The target was the microcin J25-processing protein McjB C-terminal domain-containing protein.

Target sequence: MTTEQVLAHRPSRLGRRLTVLAVVAFARVLAHRSPDLICRVLRRISRGARPATRQEAAAARRDTVANSAFCAGPVGCLPRSIATALLCRQRGAWPDWVAGVRRHPPFGAHAWVEVDGVAVDEPYPDGFHIPMLTVRSPSR

Starting antibody Fv, with VH and VL each numbered sequentially: VH: QVQLVQSGAEVKKPGASVKVSCKAFGKTSTVYSFHWVRQAPGQGLEWVGWILIGTGYTNYAQKFQGRVTMTRDTSISTAYMELSRLRSDDTAVYYCARADLFLGSPFAMDYWGQGTMVTVSS VL: DIQMTQSPSSVSASVGDRVTIACRASQSIGSYLNWYQQRPGKAPQLLIYAASNLYSGVPSRFSGSGSGTDFTLTINSLQPEDFATYYCQQQYSDPLTFGGGTKLEIK

A model of the two together, with the target as the first chain:
């Protein structure tokens, strides 16, 4: 890939990979902040976006997991969910970003994205977590 | 930092109901739960249930299902526990306790109210 | 329901002693165990969360250990303010349950 190709055409595989890595890095930094700050930042970033399609959100999630072992791992749900939403935002879309807690012990927190009220690529049955924080698409 | 203040002692007859309040003062996160825990005189601690403040979702110990209702009024930072069809063995001190869900010591009951004595006698 | 069995039910000790309190769960609960201190006439206070993590402001003479079914609270160099009842509590499964308590008395 040459600099000319990157400037003239759609981002190459390398350009997309670098974009994903940059977004994941930001998401990991943001994930260390308080829930209130995370929500404020995500609400600001989501302004003007259209609702994401399930296909867009799933692709963004796959890109995140493919390019970050941390986000693929057992403690990476928060930066994974943030990065997924941010990657959708780069294409003008926003999925609903949700954070919640397990309904029953053992208690634990989880974060994910939803399209049309349905979690994207999460292994849990409906109602497993109780949503506590949501950043919805502003066009809704 | 956080202080929980409960309503005063109550004396009730068997068959009545009691509603205990718990008001939070100080800075709290927006994502937390209240637990209710009781202690009969000279006895240990018994979990009654919990309520998620932001949503109002509740989870009660099976022993209290059908007799307990937990509610909250977020505008005045107050949670309530109502126990109906009281019996003499419901005589106990009832505590509210807070658990932050994301920060600090997540899910552990880190702040406790002073307790409310509920006495059930004929 | 997960039964939490504490031993001993009471212990007499002197200032400066090392005291160990045991807590056993009726099934594996991983590290989903908390310890609380209750002084006479007062509400319980959190000491240890997630089996071994010292809560903010709790003196370093307190420590917790264990996982699975067997857990221990240790007080090194007992102080006058430590005379209280100690409770373990599991948060692995509904309903949340407490141990029966261990009353620590001055000799």
């Amino acid at each position: 890939m040459t600099t000319e190709q990157v400037l003239a055409h759609r981002p190459s595989r390398l350009g997309r990979r670098l974009t994903v890595l940059a977004v994941v890095a930001f998401a990991r930094v943001l994930a260390h902040r308080s829930p209130d700050l995370i929500c404020r930042v995500l609400r600001r970033i989501s302004r003007g976006a259209r609702p994401a399609t399930r296909q867009e959100a799933a692709a963004a999630r796959r890109d995140t997991v493919a390019n970050s072992a941390f986000c693929a791992g057992p403690v990476g749900c928060l930066p994974r969910s943030i990065a997924t939403a941010l990657l959708c935002r780069q294409r003008g879309a926003w999925p609903d970003w949700v954070a919640g807690v397990r309904r029953h012990p053992p208690f634990g927190a989880h974060a994910w994205v939803e399209v049309d009220g349905v979690a994207v690529d999460e292994p849990y049955p409906d109602g497993f977590h109780i949503p506590m924080l949501t950043v919805r698409s502003p066009s809704r | 930092q956080v202080q929980l203040v409960q309503s005063g002692a109550e004396v009730k007859k068997p068959g009545a109901s009691v509603k205990v309040s718990c008001k939070a003062f100080g800075k709290t996160s927006t994502v937390y739960s209240f637990h209710w825990v009781r202690q009969a005189p000279g006895q240990g601690l018994e979990w009654v249930g919990w309520i998620l403040i932001g949503t109002g979702y509740t989870n009660y110990a099976q022993k209290f299902q059908g007799r307990v209702t937990m509610t909250r009024d977020t505008s005045i930072s107050t949670a309530y526990m109502e126990l109906s069809r009281l019996r003499s063995d419901d005589t106990a001190v009832y505590y509210c306790a807070r658990a932050d869900l994301f920060l600090g010591s997540p899910f552990a009951m880190d702040y406790w109210g002073q307790g409310t004595m509920v006495t059930v006698s004929s | 329901d997960i039964q939490m069995t504490q031993s001993p039910s009471s212990v007499s000790a002197s200032v400066g002693d090392r005291v160990t309190i045991a807590c056993r769960a009726s099934q594996s609960i991983g590290s989903y165990l908390n310890w609380y201190q209750q002084r006479p006439g007062k509400a319980p206070q959190l000491l240890i969360y997630a089996a071994s993590n010292l809560y903010s402001g709790v003196p370093s003479r307190f420590s917790g250990s264990g996982s699975g079914t067997d857990f221990t609270l240790t007080i090194n160099s007992l102080q006058p303010e430590d005379f209280a009842t100690y409770y373990c509590q599991q948060q692995y499964s509904d309903p949340l349950t407490f141990g029966g308590g261990t009353k620590l008395e001055i000799k």

All structures and effects described here were computed, and none was confirmed by experiment.

## Mutant 1

VH F107V shortened a CDR-H3 side chain that lay against target V101, F107 and G108. The predicted consequence was essentially preserved binding, and the starting design remained the baseline. Valine reached only target F107, and VL Y92 lost contact with target P106. The full aromatic ring therefore appeared dispensable.

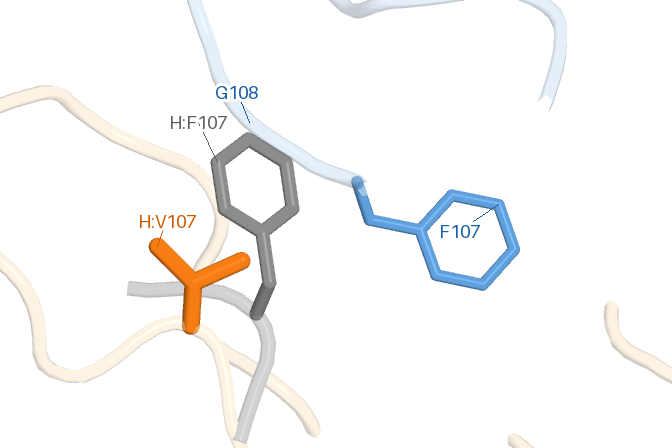
VH F107V near target F107 and G108, with the old binder laid onto the new pose, the old side chain in gray, the new one in orange and target residues in blue. These views use one predicted model apiece and draw its polar contacts as dashes; the text goes by what most predictions agree on, which may be fewer bonds.

## Mutant 2

VH V31I added a carbon to a CDR-H1 residue resting on target strand residues M132 and L133. The edit weakened predicted affinity and was not kept. The mutant could not be placed reliably on the target, so the cost of this small change went unexplained.

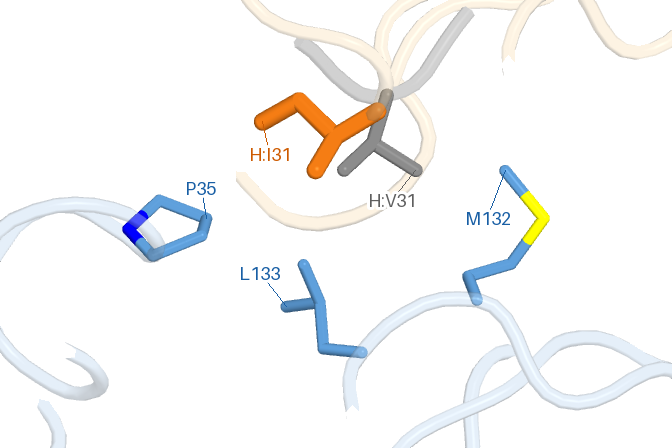
VH V31I beside target P35, M132 and L133.

## Mutant 3

VL S93N and L96Y were combined in CDR-L3, where S93 grazed target P105 and L96 sat against target P105 and F107. This mutant greatly reduced predicted binding relative to the baseline and was set aside. No dependable pose emerged. Tyrosine may have crowded the target loop, although the two edits were not separated.

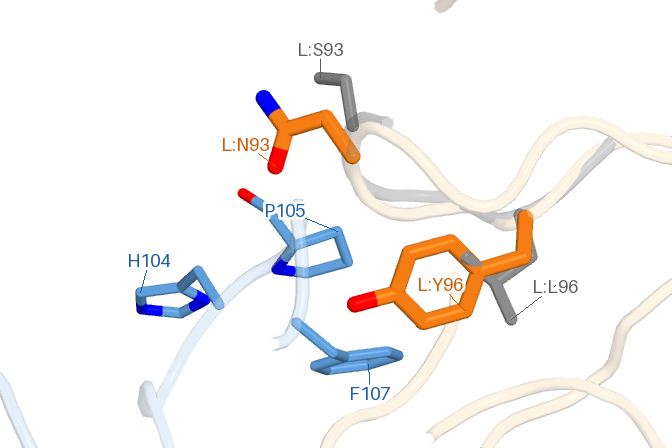
VL S93N and L96Y laid onto the earlier design's pose, with target H104, P105 and F107.

## Mutant 4

VL S93D and L96P replaced the same serine at the edge of target P105 and the same leucine against target P105 and F107. Relative to the baseline, the pair made the modelled interaction much weaker, and neither edit was retained. The bound geometry was uncertain. Proline could have distorted CDR-L3 or removed useful nonpolar contact, but the added charge might also have contributed.

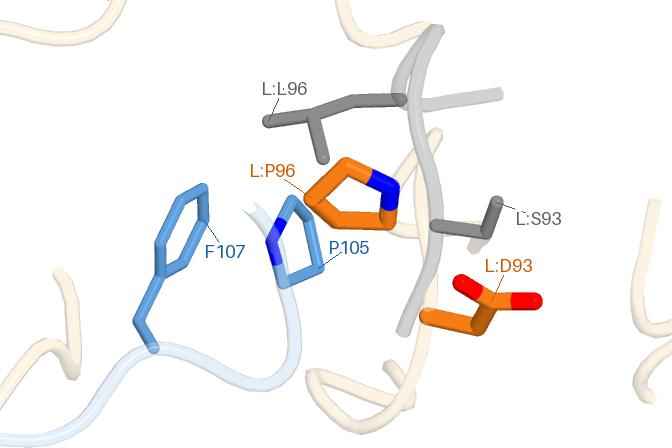
VL S93D and L96P next to target P105 and F107.

## Mutant 5

VH Y57K put a flexible, charged side chain in place of a CDR-H2 ring that covered target I130. The consequence was a large loss of predicted binding, so tyrosine stayed. Lysine's contacts could not be assigned with confidence. It plausibly covered the isoleucine less well and brought positive charge close to target R103.

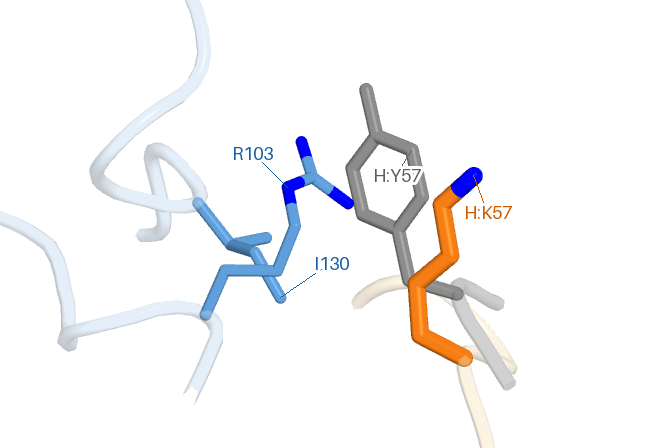
VH Y57K with target R103 and I130.

## Mutant 6

VL Q91D and D94Y were introduced together in CDR-L3. VL Q91 had skimmed target P105, P106 and F107, while VL D94 had hydrogen-bonded to target H104 and leaned on P105. The pair sharply lowered predicted affinity and was dropped. No trustworthy pose was obtained. Burying a carboxylate beside the nonpolar part of the target loop was one possible cause, but neither edit could be singled out.

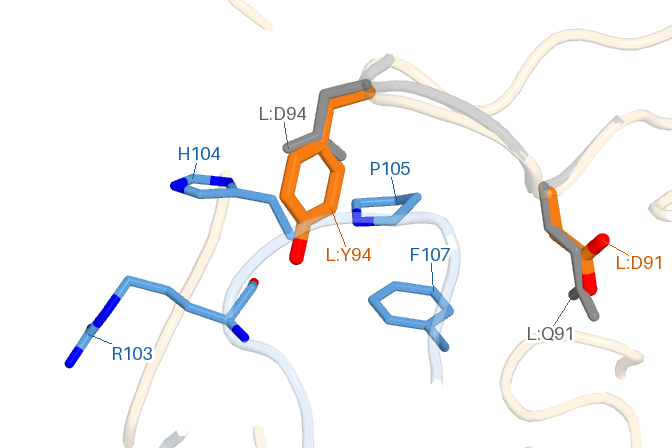
VL Q91D and D94Y laid onto the earlier design's pose, with target R103, H104, P105 and F107.

## Mutant 7

VH N59S shortened a CDR-H2 residue in only marginal contact with target R103 and H104. The mutant reduced computed binding far below the baseline, and asparagine was retained. Its placement was unreliable, and the sparse original contacts did not account for so large an effect.

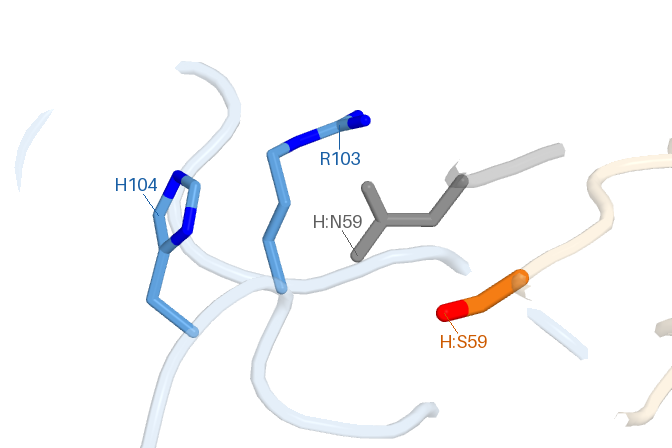
VH N59S beside target R103 and H104.

## Mutant 8

VL D94P removed the aspartate that hydrogen-bonded to target H104 and touched P105. Compared with the baseline, the edit made the predicted interaction weaker, and it was not adopted. The new contacts were uncertain. Proline's side chain cannot form hydrogen bonds and restricts the backbone, either of which could have impaired the fit to the target loop.

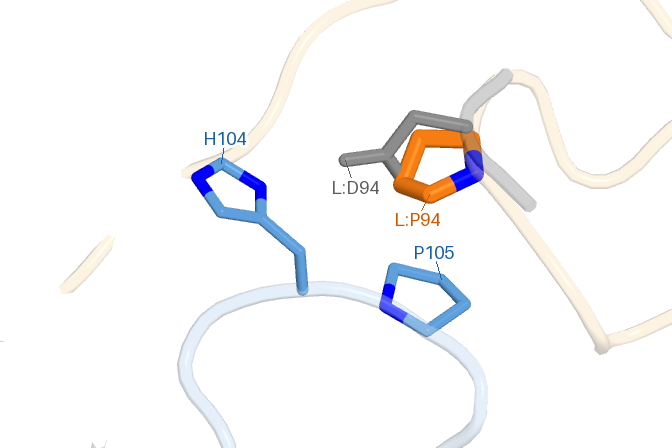
VL D94P laid onto the earlier design's pose, with target H104 and P105.

## Mutant 9

VH F102W enlarged a CDR-H3 ring that contacted target P35 and A109. The predicted consequence was strengthened binding, and this mutant became the baseline. Tryptophan kept target P35 and exchanged A109 for L78, A99 and L133. The larger indole probably filled more of the hydrophobic space between these helix and strand residues.

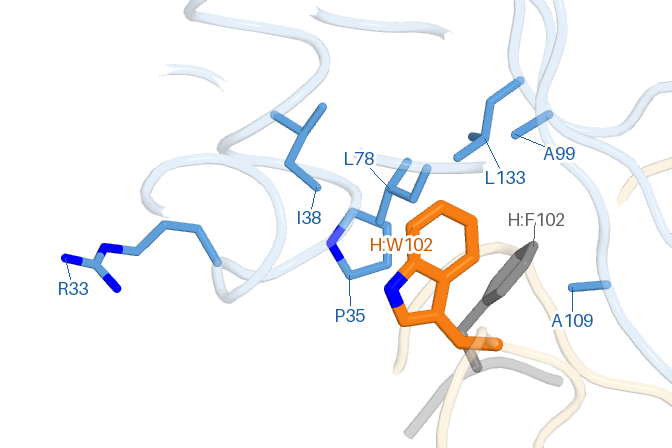
VH F102W among target P35, L78, A99, A109 and L133.

## Mutant 10

VH L52R was paired with VH F107Y. In the baseline, the CDR-H2 leucine lay on target I130 and M132, and the CDR-H3 phenylalanine on target F107 and G108. The pair weakened predicted affinity and was not carried forward.

Arginine traded the leucine's contacts for hydrogen bonds to the backbone of target R102 and R103. Tyrosine kept the ring's contacts and hydrogen-bonded to the backbone of target A109, while VH Y57 lost a contact with target R103. The new polar bonds may not have repaid the lost packing and the cost of shedding water, though each edit's share was unknown.

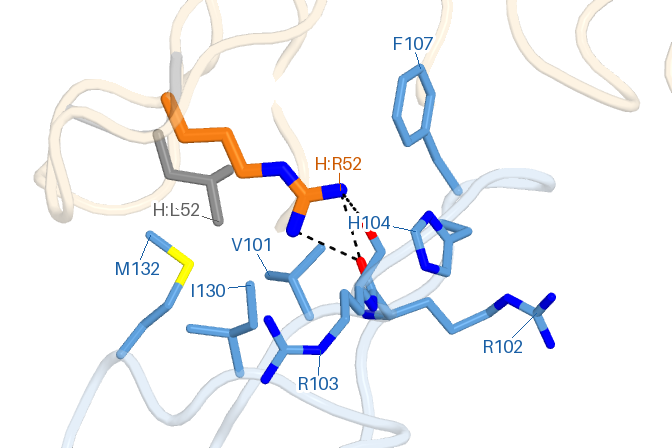
VH L52R with target R102, R103, I130 and M132.

## Mutant 11

VH F107G removed the side chain that rested on target F107 and G108. This mutant reduced predicted binding, and the baseline was unchanged. Glycine scarcely reached target F107. Since valine had been tolerated, the position seemed to need some nonpolar bulk, or a backbone less flexible than that of glycine.

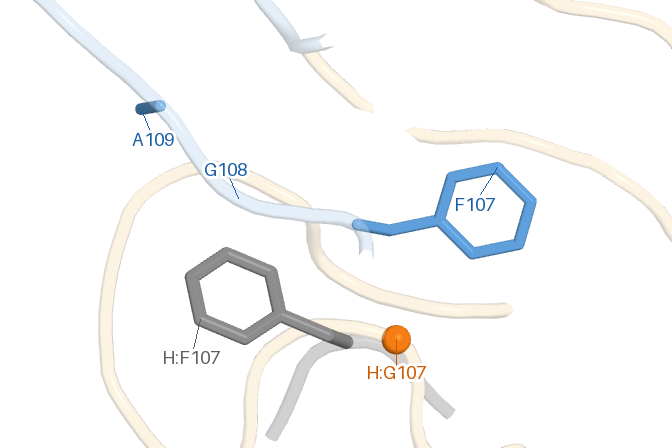
VH F107G near target F107, G108 and A109.

## Mutant 12

VH F107I was combined with VL D94Y. The VH phenylalanine had contacted target F107 and G108, and the VL aspartate had hydrogen-bonded to target H104 and touched P105. Relative to the baseline, the pair made the modelled interaction stronger, and both edits joined VH F102W in the new baseline.

Isoleucine kept contact with target F107. Tyrosine hydrogen-bonded to the backbone of target R103 and lay along H104, P105 and F107. VH W102 also gained target M132, and VL Q91 settled against target F107. Tyrosine's broad coverage of the loop was a plausible contributor, but neither edit was tested alone. Its presence here suggested that VL Q91D, or that particular pairing, had been the liability in mutant 6.

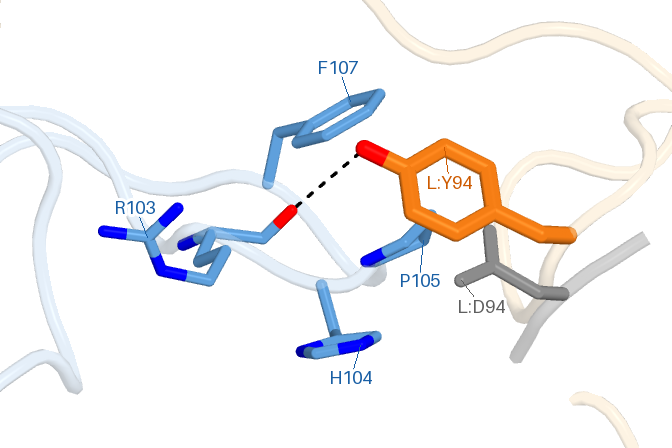
VL D94Y alongside target R103, H104, P105 and F107.

## Mutant 13

VH V31W placed a large ring where valine now touched target P35, M132 and L133. The computed consequence was roughly unchanged binding, so valine stayed. Tryptophan kept those partners and added target A99, G100 and V101, while VL L96 gained target F107. However, VH W102 lost target A99 and M132, and VH L101 lost target M132. The gains and losses may have cancelled as neighbouring side chains competed for the same surface.

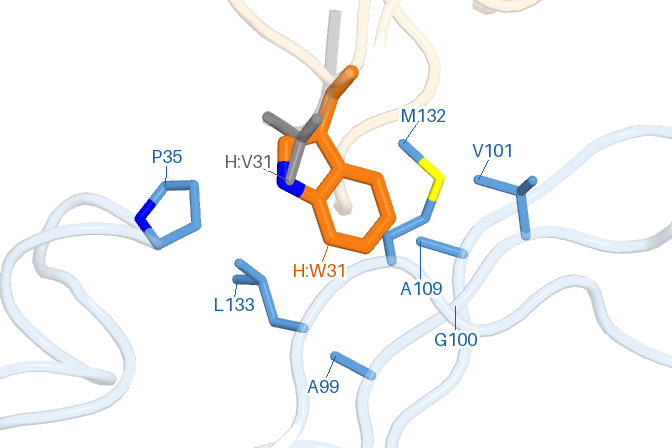
VH V31W among target P35, A99, G100, V101, M132 and L133.

## Mutant 14

VL S93Y enlarged the serine that brushed target P105. The edit left predicted affinity about as it was and was not retained. Tyrosine made the same glancing contact, suggesting that this side chain contributed little to the interface. That tolerance pointed to the VL L96 edits as the likelier cause of the losses in mutants 3 and 4, without proving it.

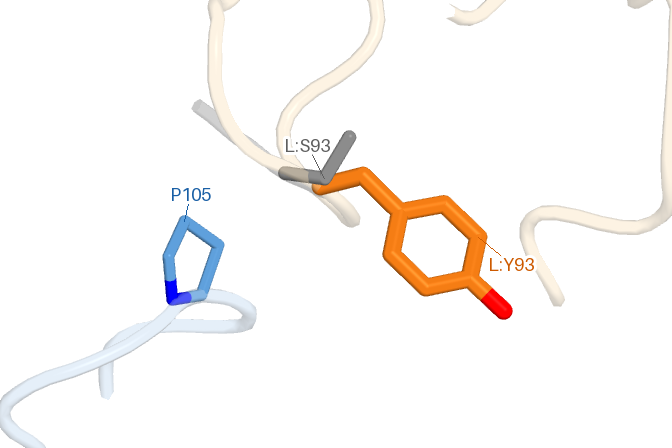
VL S93Y next to target P105.

## Mutant 15

VH L103F introduced a ring at a CDR-H3 position that contacted target L78 and A109. The mutant improved predicted binding over the baseline and replaced it. Phenylalanine kept both partners and extended to target C77, H110 and A111, probably bridging the helix and strand more fully.

Elsewhere, VH T30 gained a hydrogen bond to target D36, VH L52 reached target V101, and VH T55 reached target I130. VH V31 lost target P35, and VH L101 and W102 lost target M132, so some of the benefit may have come from a wider adjustment of the fit.

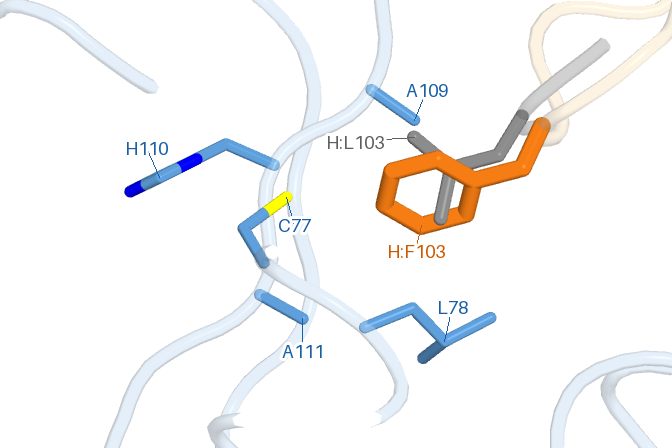
VH L103F with target C77, L78, A109, H110 and A111.

## Mutant 16

VH T30V replaced a hydroxyl with a methyl group on the CDR-H1 residue that touched and hydrogen-bonded to target D36. Relative to the baseline, the predicted interaction was neither clearly stronger nor weaker, and threonine was kept. Valine contacted target L133 instead. This nonpolar contact may have offset the lost hydrogen bond, or the bond may have been worth little.

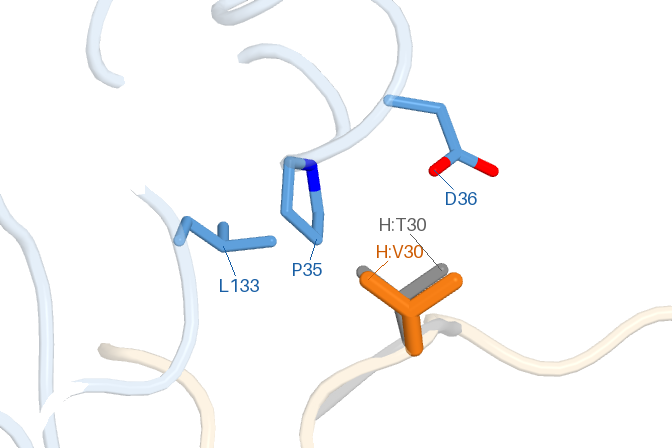
VH T30V near target P35, D36 and L133.

## Mutant 17

VH W102V shrank the side chain that spanned target P35, L78, A99 and L133. The consequence was greatly weakened predicted binding, and tryptophan was retained. Valine only grazed target A109, and VL Y92 lost target P106. VH F103 picked up target A99, and VH I107 formed a backbone-to-backbone hydrogen bond with target F107, but these gains apparently could not make up for the vacated hydrophobic space. The result agreed with the earlier preference for tryptophan over phenylalanine.

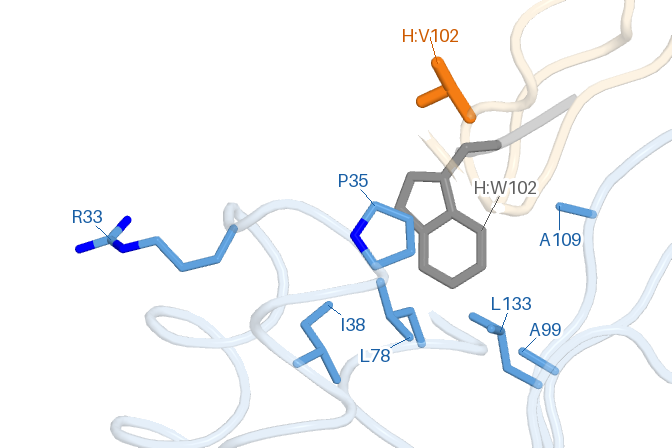
VH W102V among target P35, L78, A99, A109 and L133.

## Final design and target preferences

The best design overall was mutant 15, which carried VH F102W, L103F and F107I together with VL D94Y. Its predicted binding was far better than that of the starting design, and its interface was modelled with confidence.

Final sequence: VH: QVQLVQSGAEVKKPGASVKVSCKAFGKTSTVYSFHWVRQAPGQGLEWVGWILIGTGYTNYAQKFQGRVTMTRDTSISTAYMELSRLRSDDTAVYYCARADLWFGSPIAMDYWGQGTMVTVSS VL: DIQMTQSPSSVSASVGDRVTIACRASQSIGSYLNWYQQRPGKAPQLLIYAASNLYSGVPSRFSGSGSGTDFTLTINSLQPEDFATYYCQQQYSYPLTFGGGTKLEIK

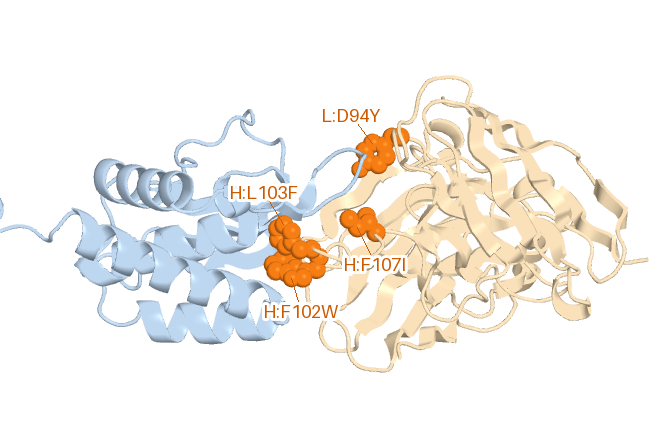
The whole final complex, with the target in pale blue, the binder in pale orange and the side chains that differ from the start as orange spheres.

The predictions favored large aromatic residues in CDR-H3 against the target's nonpolar helix and strand surface. Tryptophan at VH 102 covered target P35, L78, A99 and L133, and phenylalanine at VH 103 covered target C77, L78 and A109 to A111. Each was supported by a single-edit mutant. Alongside them, VH L52 and Y57 supplied nonpolar contact around target I130.

At the target loop from R103 to G108, the favored combination was tyrosine at VL 94, offering both a ring and a hydrogen bond, with isoleucine at VH 107, where moderate nonpolar bulk appeared sufficient. VH W50, VL Q91 and VL L96 also surrounded target F107, while VL Y32 and Y92 met target P106.

The predictions argued against valine at VH 102, glycine at VH 107, proline at VL 94 and lysine at VH 57, and for keeping VH N59. Charged residues at VH 52 or VL 91 and replacements of VL L96 were also disfavored, though only in paired edits. VH 30 and VL 93 each tolerated a substitution without gain, and VH 31 accepted tryptophan but not isoleucine. Overall, the predictions favored filling hydrophobic space and covering the loop, provided that new contacts did not displace existing packing.